The target, a DUF4280 domain-containing protein: MANPMVQTAQCTCSFGMTPAMMMVTSQMTVTMGGMPAATIMDGAPMSNIPTFGMCTNPANPAVAAATAAALGTPTPAPCLPATVSWVPGCPTIMVCGKPLLNNNSRLICSYGGVIQPLMTPAITVTTP

The starting binder, a nanobody (VHH): QVQLQESGGGLVQPGGSLRLSCAASGFTLSDYDNYWVRQAPEKGLEWVSTIKEIYGIIYYKESVKGRFTVSRDNAKNTLYLQMNSLKPEDAAQYYCATIEPLGYYEDGYYRGQGTQVTVSS

Co-folded model of the target and the binder:
């Protein structure tokens, strides 16, 4: 079962410690569940996808530095998402000419995290 | 086969307490990141609390820190949210959800149907 991502959908990062609220900026005309629907264009860091609090991935240079300062004890560092691009979960559904995002969509962070939806407010609308 | 079922919601007065439960079947909660999320008509969807699979690290939304306690009983495969000092702004439908920590989409996301918490004078 998949639901469309819309404004205020909660996302997680596999190496992030807290979820983040997604903001839609790509278009405001098409709504689902009363909120603007997200498209693959809604993946800009700190605009569409805010911080996930702290990052635990040692491939992140900030985590590596914090861990070294802690004498090798694994230590998280503040998350500054370095998002690349969405892989849409339902690429055949278009909103304003762009693929719609749903629960099956994934966004890759250059620091190695996989960002995915936790829950969308549009729980009464379904997508493939 | 796989199911999350929330329970324990109800009506309480401001300052009161409730304990929500989320019983999992068909998979082991402690292999996943576990979340409490709530939805209210005027506030939308808000994350409340997390137990991460990695080391069982626990996080809270700032506005509930000190009032809510998330816990998990691995023998019962059940996630709990103890909610104390409830305020009207805590009224919402509460959901538990789980995410596979490595990001594998097909095997990794489960969500319950929710339980309603109402705080009224």
């Amino acid at each position: 079962m998949a639901n469309p991502m819309v404004q205020t959908a909660q996302c997680t990062c596999s190496f992030g410690m807290t979820p983040a609220m997604m903001m839609v900026t790509s278009q405001m005309t098409v709504t689902m569940g009363g909120m603007p629907a997200a498209t693959i264009m809604d993946g800009a860091p700190m605009s569409n996808i805010p911080t996930f609090g702290m990052c635990t991935n040692p491939a992140n240079p900030a985590v590596a530095a914090a861990t070294a300062a802690a004498l090798g004890t694994p230590t998280p560092a503040p998350c500054l998402p370095a998002t690349v691009s969405w892989v849409p979960g339902c690429p055949t559904i278009m909103v304003c000419g762009k693929p719609l995002l749903n629960n099956n969509s994934r966004l890759i962070c250059s620091y190695g995290g996989v960002i995915q939806p936790l829950m969308t407010p549009a729980i009464t609308v379904t997508t493939p | 086969q796989v199911q999350l079922q929330e329970s324990g919601g109800g009506l309480v007065q401001p300052g009161g307490s409730l304990r929500l439960s989320c019983a999992a079947s068909g998979f082991t909660l402690s292999d996943y990141d576990n979340y409490w999320v709530r939805q209210a008509p005027e506030k939308g969807l808000e994350w409340v609390s997390t137990i991460k699979e990695i080391y069982g690290i626990i996080y809270y939304k700032e506005s509930v820190k000190g009032r809510f306690t998330v816990s998990r009983d691995n023998a019962k495969n059940t996630l709990y949210l103890q909610m104390n000092s409830l305020k009207p702004e805590d009224a919402a439908q509460y959901y538990c959800a789980t995410i596979e920590p490595l990001g594998y989409y097909e095997d990794g996301y489960y969500r319950g149907q929710g339980t309603q918490v109402t705080v009224s004078s």

The site combines strands and loops. In the starting complex, the binder's framework residues Val37, Leu45, Tyr95 and Arg111 cover a largely nonpolar stretch of the target from Leu118 to Ile123. Binder Tyr35 in CDR1, and Ile99 and Tyr109 in CDR3, gather around target Leu118, while CDR2 meets the target loop at Gly16, Met17 and Thr18. Numbering is sequential along each chain and follows no antibody scheme.

All structures here are computational predictions, and all outcomes are scores computed at the interface, not measurements. Each trial modifies the reference, the best design so far, and is compared with it.

## Trial 1: positions 35 and 101

With Y35W in CDR1 and P101L in CDR3, the design scores far below the reference. Binder Tyr35 rests against target Thr12, Pro19 and Leu118, while binder Pro101 only grazes target Ser14. The variant cannot be placed reliably on the target. Tryptophan may be too bulky here, or losing proline may loosen CDR3. Neither replacement is kept.

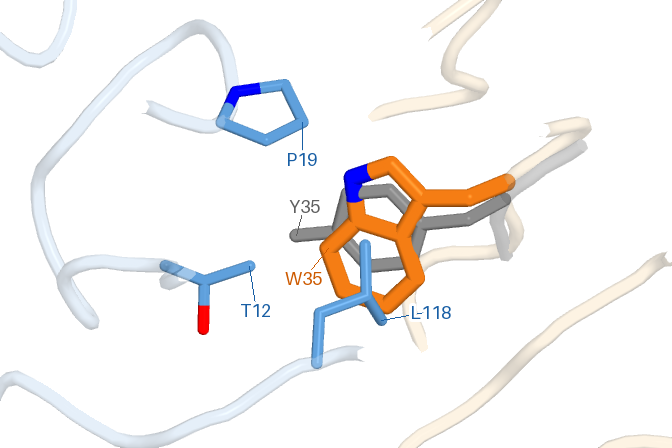
Y35W near target Thr12, Pro19 and Leu118, with the old side chain gray, the new one orange and target residues blue. Dashes in these pictures mark polar contacts in a single prediction; the description keeps to bonds found in a majority of the models.

## Trial 2: positions 99 and 103

The CDR3 pair I99V and G103S is inferior by the score and is dropped. Binder Ile99 contacts target Thr12, Gln116 and Leu118, and the backbone of binder Gly103 hydrogen-bonds to target Arg106. Valine is one carbon smaller and serine is less flexible, but without a dependable model of the complex the cause stays open.

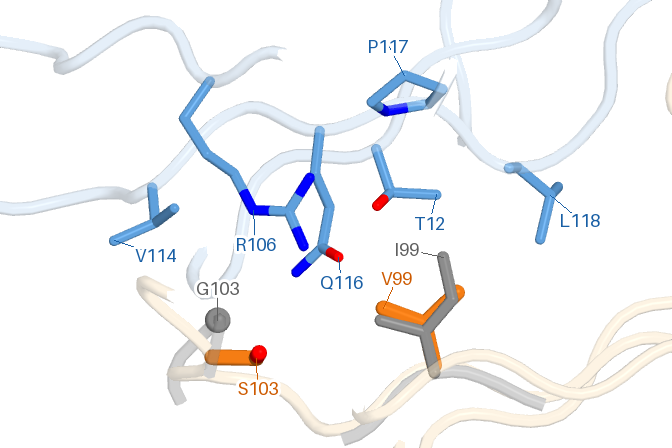
I99V and G103S with target Thr12, Arg106, Gln116 and Leu118.

## Trial 3: position 103

G103S alone scores about level with the reference. The backbone bond to target Arg106 survives, binder Leu102 gains contact with target Ser14 and Phe15, and binder Glu106 meets target Asn104. Serine by itself therefore does not explain the previous loss. Gly103 stays.

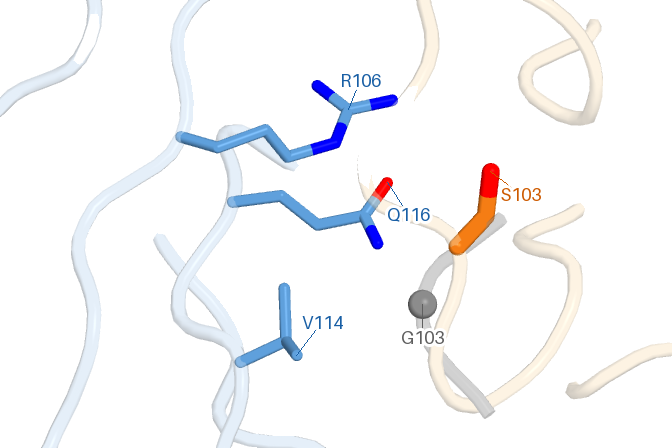
G103S beside target Arg106, Val114 and Gln116.

## Trial 4: positions 57, 99 and 100

Combining I57G, I99V and E100S leaves the score about the same. Position 57 in CDR2 has no stable contact either way. Binder Val99 loses target Thr12, the backbone of binder Ser100 bonds to target Gln116, and binder Tyr109 loses its hydrogen bond to target Leu118. Gains and losses may cancel, and nothing is carried forward.

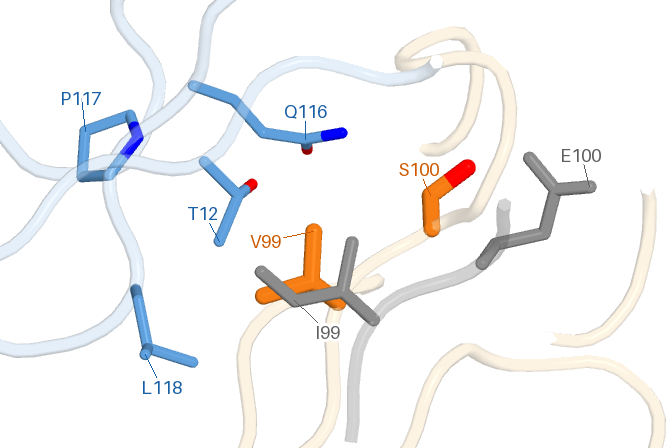
I99V and E100S with target Thr12, Gln116 and Leu118.

## Trial 5: position 108

G108H in CDR3 scores above the reference. Neither glycine nor histidine holds a lasting target contact. Elsewhere, binder Lys52 gains hydrogen bonds to the backbone of target Cys13 and Ser14, and the backbone of binder Glu100 gains one to target Gln116, although binder Tyr35 and Leu45 give up some contact. The benefit seems indirect, perhaps because replacing glycine restricts the loop's shape. This design becomes the reference.

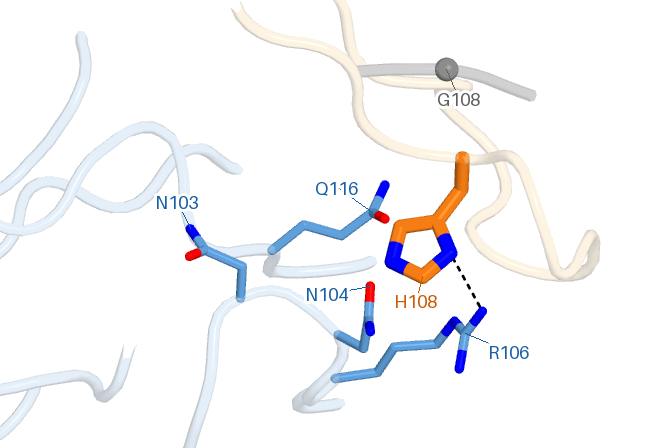
G108H near target Asn103, Asn104, Arg106 and Gln116.

## Trial 6: positions 35, 101 and 109

The set Y35R, P101G and Y109L is far inferior by the score and is discarded. Both binder tyrosines lie against target Leu118, and Tyr109 also hydrogen-bonds to its backbone. No trustworthy arrangement emerges for the variant. A charge beside leucine, a lost aromatic ring and a floppier CDR3 are all plausible causes.

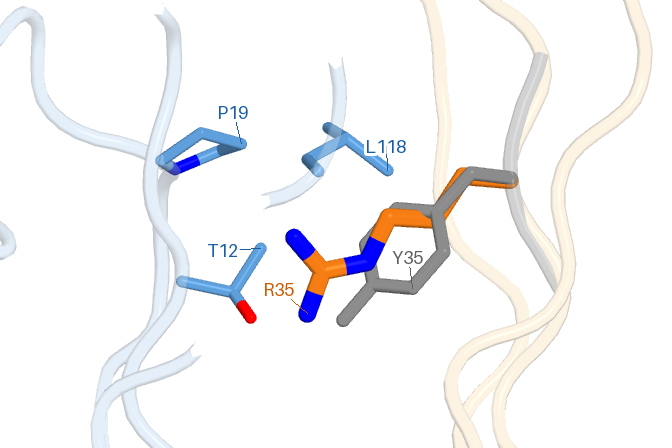
Y35R laid onto the earlier design's pose, with target Thr12, Pro19 and Leu118.

## Trial 7: position 55

Y55L in CDR2 makes little difference to the score. Neither side chain consistently reaches the target, which fits the unchanged result. The reference keeps Tyr55.

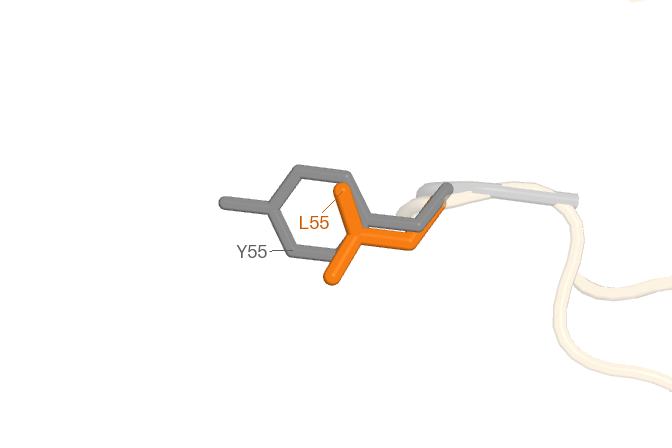
Y55L, with no target residue close enough to be drawn.

## Trial 8: positions 100, 103 and 108

Together, E100L, G103E and H108Y score far below the reference and are set aside. Binder Glu100 and Gly103 bond through their backbones to target Gln116 and Arg106 respectively, while binder His108 has no regular partner. Such bonds depend on loop shape, which the replacements may disturb, but the variant's placement is too uncertain to tell.

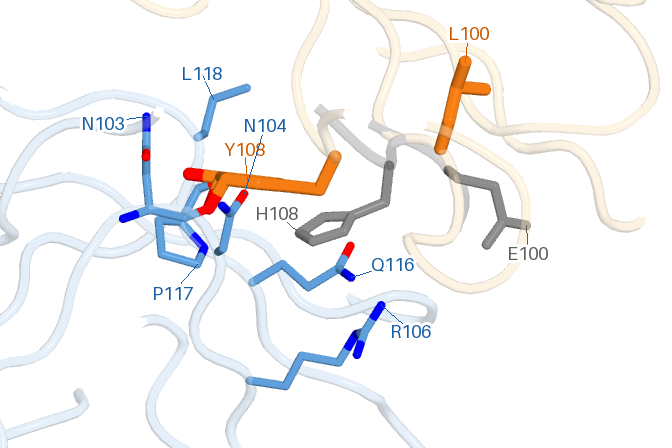
H108Y and E100L with target Asn103, Asn104, Arg106 and Gln116.

## Trial 9: positions 50, 57 and 104

The variant with T50H, I57G and Y104L is superior by the score. In CDR2, Thr50 has no stable contact, whereas the longer His50 hydrogen-bonds to the backbone of target Met17. Binder Tyr55 also settles against target Phe15. Position 57 stays out of contact, and position 104 in CDR3 still just brushes target Arg106. The histidine bond is a plausible contributor, though it is not isolated here. All three replacements enter the reference.

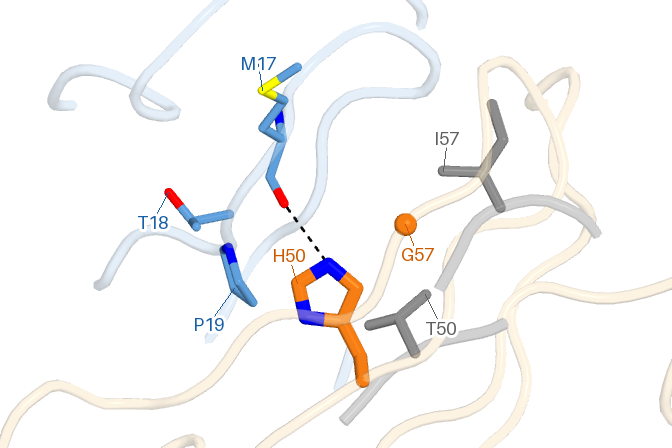
T50H and I57G with target Met17, Thr18 and Pro19.

## Trial 10: positions 52, 99 and 107

K52H, I99L and D107E put the score far below the reference, and none is retained. Binder Lys52 hydrogen-bonds to the backbone of target Cys13, Ser14 and Gly16, a reach that histidine probably cannot match. Leucine also changes the branching next to target Leu118, while binder Asp107 has no firm contact to lose. With no reliable complex for the variant, these remain inferences.

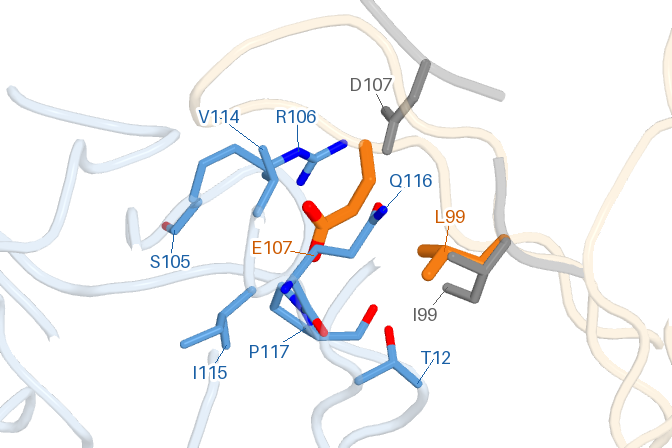
I99L and D107E laid onto the earlier design's pose, with target Thr12, Arg106 and Gln116.

## Trial 11: positions 97, 104 and 107

A97W, L104W and D107E, all in CDR3, give a design far inferior by the score. Binder Ala97 and Leu104 only skim target Leu118 and Arg106 respectively. A light contact need not mean there is room for tryptophan, so crowding may be why the variant finds no convincing placement. The reference stands.

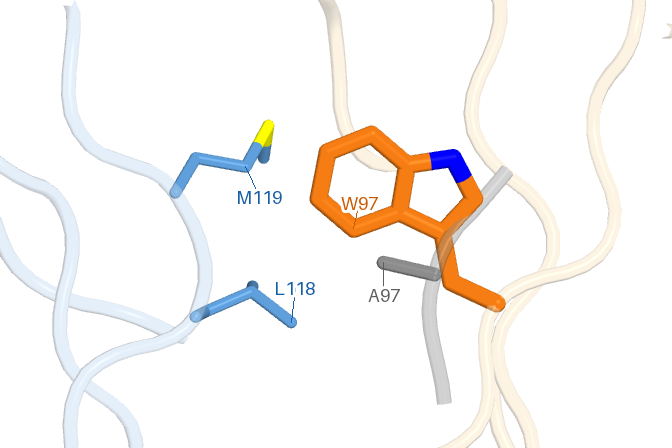
A97W beside target Leu118 and Met119.

## Trial 12: position 107

On its own, D107E roughly ties with the reference and is not adopted. Neither acidic side chain holds on to the target. Binder Tyr55 shifts from target Phe15 to Pro76, and the backbone of binder Tyr105 bonds to target Arg106. The two preceding losses thus probably involve the other replacements.

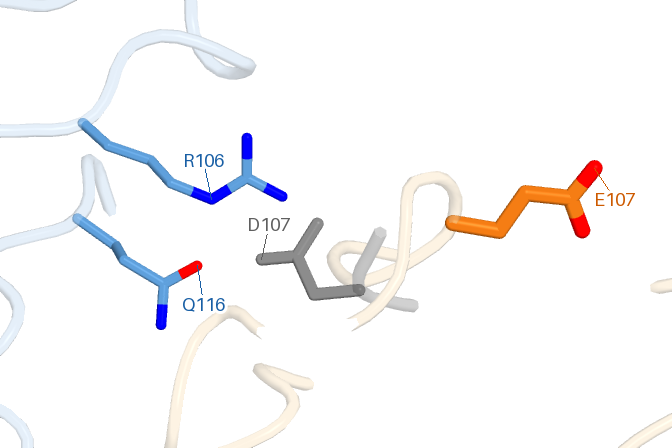
D107E near target Arg106 and Gln116.

## Trial 13: positions 53 and 107

E53V in CDR2 with D107P in CDR3 scores above the reference. Neither position has a persistent contact before or after. However, binder Glu106 now forms a salt bridge with target Arg106, binder His108 hydrogen-bonds to the backbone of target Asn103, and binder Gln39 leans on target Pro121. Proline may stiffen the loop and orient its neighbours, though removing two negative charges could also matter. Both replacements are carried forward.

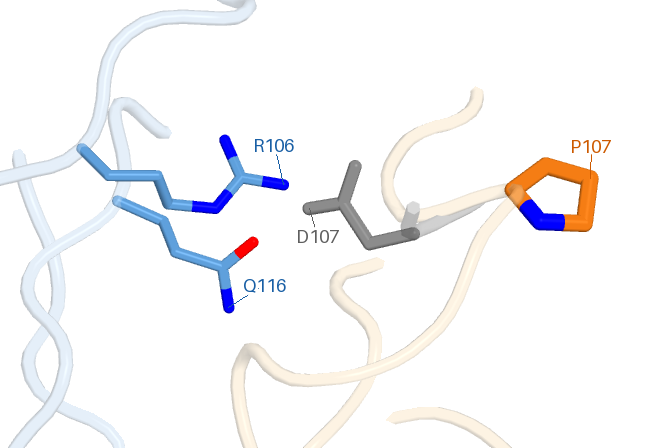
D107P near target Arg106 and Gln116.

## Trial 14: positions 35 and 102

The pairing of Y35I and L102Y is inferior by the score and is not kept. Binder Ile35 retains target Leu118 but loses Thr12 and Pro19, while position 102 remains at the fringe of target Ser14 and Val114. Isoleucine appears too short to span the surface that tyrosine covers, although L102Y may contribute too.

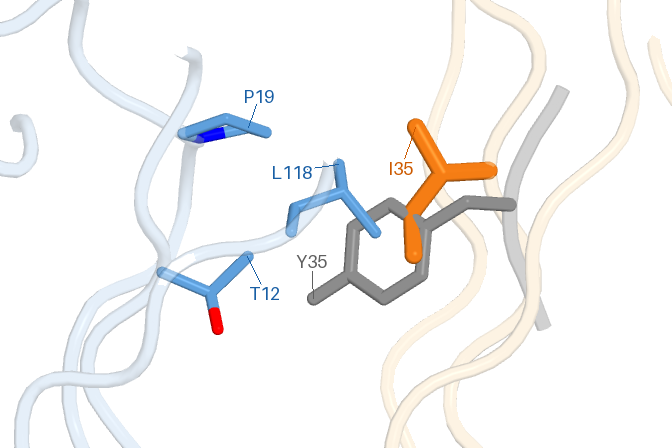
Y35I with target Thr12, Pro19 and Leu118.

## Trial 15: positions 55 and 109

With Y55V and Y109I, the score falls far below the reference. Binder Val55 keeps target Thr56 but loses Phe15. Binder Ile109 still touches target Leu118 but loses the hydrogen bond to its backbone and the contact with target Asn103. Binder Gln39, Tyr95 and His108 also lose contacts, suggesting that the smaller side chains unsettle the wider interface. Both tyrosines stay.

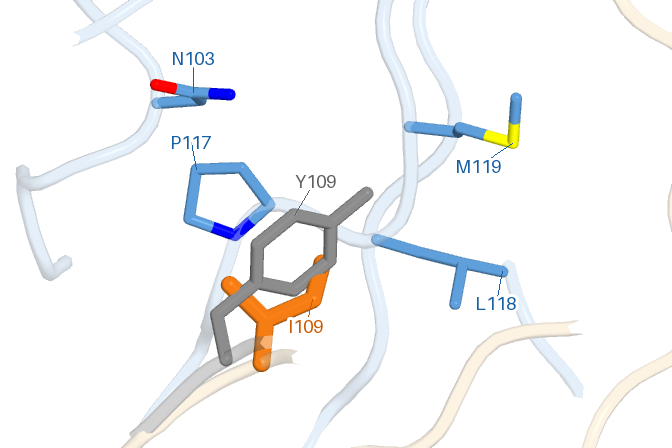
Y109I with target Asn103, Pro117, Leu118 and Met119.

## Trial 16: positions 102, 103 and 108

L102Y, G103S and H108G together are far inferior by the score and are rejected. Binder His108 hydrogen-bonds to target Asn103 and Asn104 and lies against Arg106. Glycine leaves only a faint touch on that arginine, and the salt bridge from binder Glu106 disappears. These losses probably outweigh the new contacts of binder Tyr102 with target Ser14 and Phe15, and the backbone bond from binder Ser103 to target Arg106.

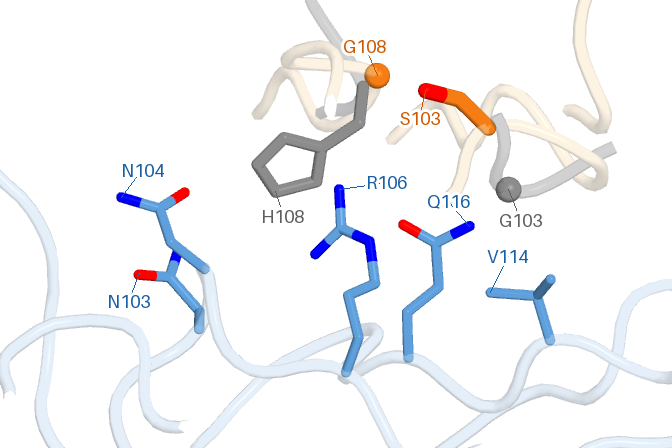
H108G and G103S with target Asn103, Asn104 and Arg106.

## Trial 17: positions 55 and 59

The CDR2 replacements Y55Q and Y59W score on a par with the reference. Binder Gln55 trades contact with target Phe15 for a hydrogen bond to the Ser14 backbone. Binder Trp59 keeps target Met17 and adds Thr18. This edge seems to accept different chemistries, and the reference is unchanged.

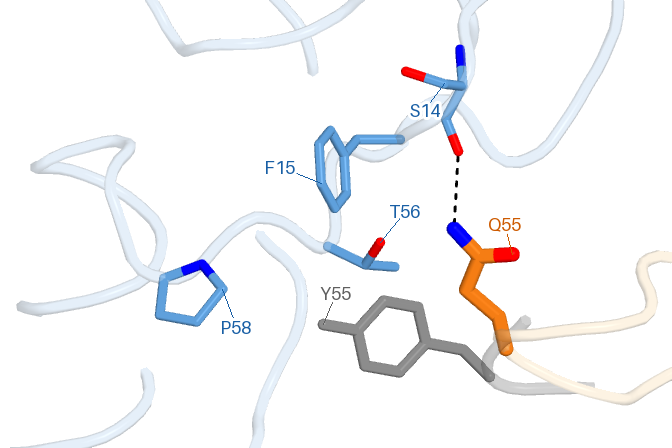
Y55Q with target Ser14, Phe15, Thr56 and Pro58.

## Trial 18: position 50

H50I scores far below the reference. Binder His50 bonds to the backbone of target Met17 and rests on Thr18, whereas isoleucine, whose side chain cannot hydrogen-bond, touches target Pro19 instead. Binder Gln39 and His108 lose hydrogen bonds too. This single replacement suggests that His50 helps position the whole nanobody, and the histidine stays.

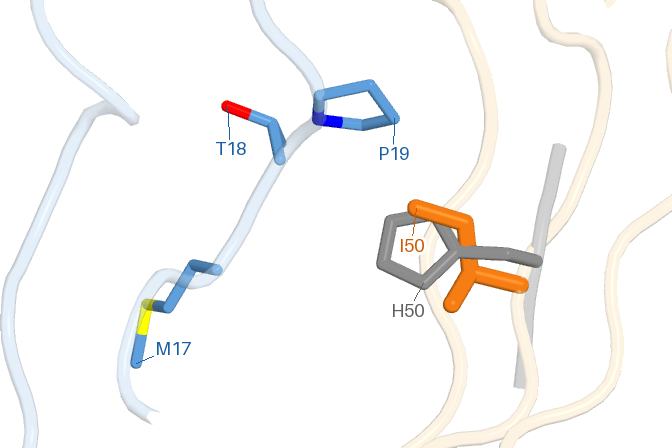
H50I with target Met17, Thr18 and Pro19.

## What this target wants

The best design is the one from trial 13. It carries T50H, E53V, I57G, Y104L, D107P and G108H, scores far above the start, and has a confidently predicted interface.

Its sequence: QVQLQESGGGLVQPGGSLRLSCAASGFTLSDYDNYWVRQAPEKGLEWVSHIKVIYGGIYYKESVKGRFTVSRDNAKNTLYLQMNSLKPEDAAQYYCATIEPLGLYEPHYYRGQGTQVTVSS

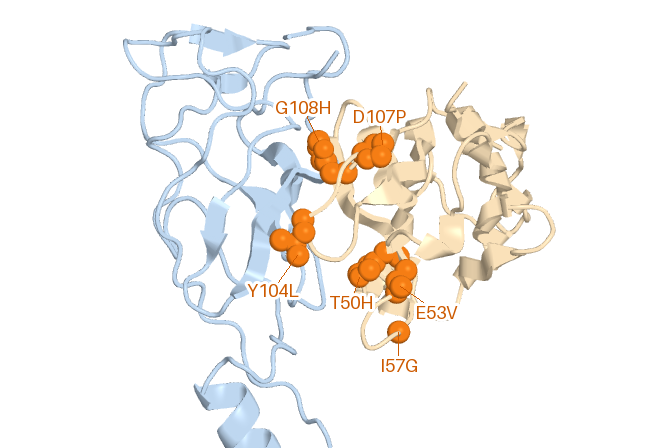
The whole final complex, with the target pale blue, the binder pale orange and side chains that differ from the start as orange spheres.

The predictions favor a nonpolar and aromatic cover over target Leu118 and Met119. Binder Tyr35, Ile99 and Tyr109 supply it alongside framework Val37, Leu45 and Tyr95, which no trial varies. Every design that replaces Tyr35 or Tyr109 scores lower, though always with other changes present.

Along the target loop from Ser14 to Met17 and the adjoining Cys13, they favor polar side chains long enough to hydrogen-bond to the backbone: binder His50, which has the most direct support, and Lys52. Near target Asn103, Asn104 and Arg106, they favor histidine at binder position 108, with an acidic Glu106 placed for a salt bridge, perhaps helped by Pro107.

Binder positions 55, 57, 59 and 107 tolerate some variety. The predictions argue against isoleucine at 50 and glycine at 108, and less directly against shrinking the central tyrosines or adding tryptophans at 97 and 104. Extra contacts at the edge often leave the score unchanged, while a residue with no contact of its own can raise it, apparently by positioning others.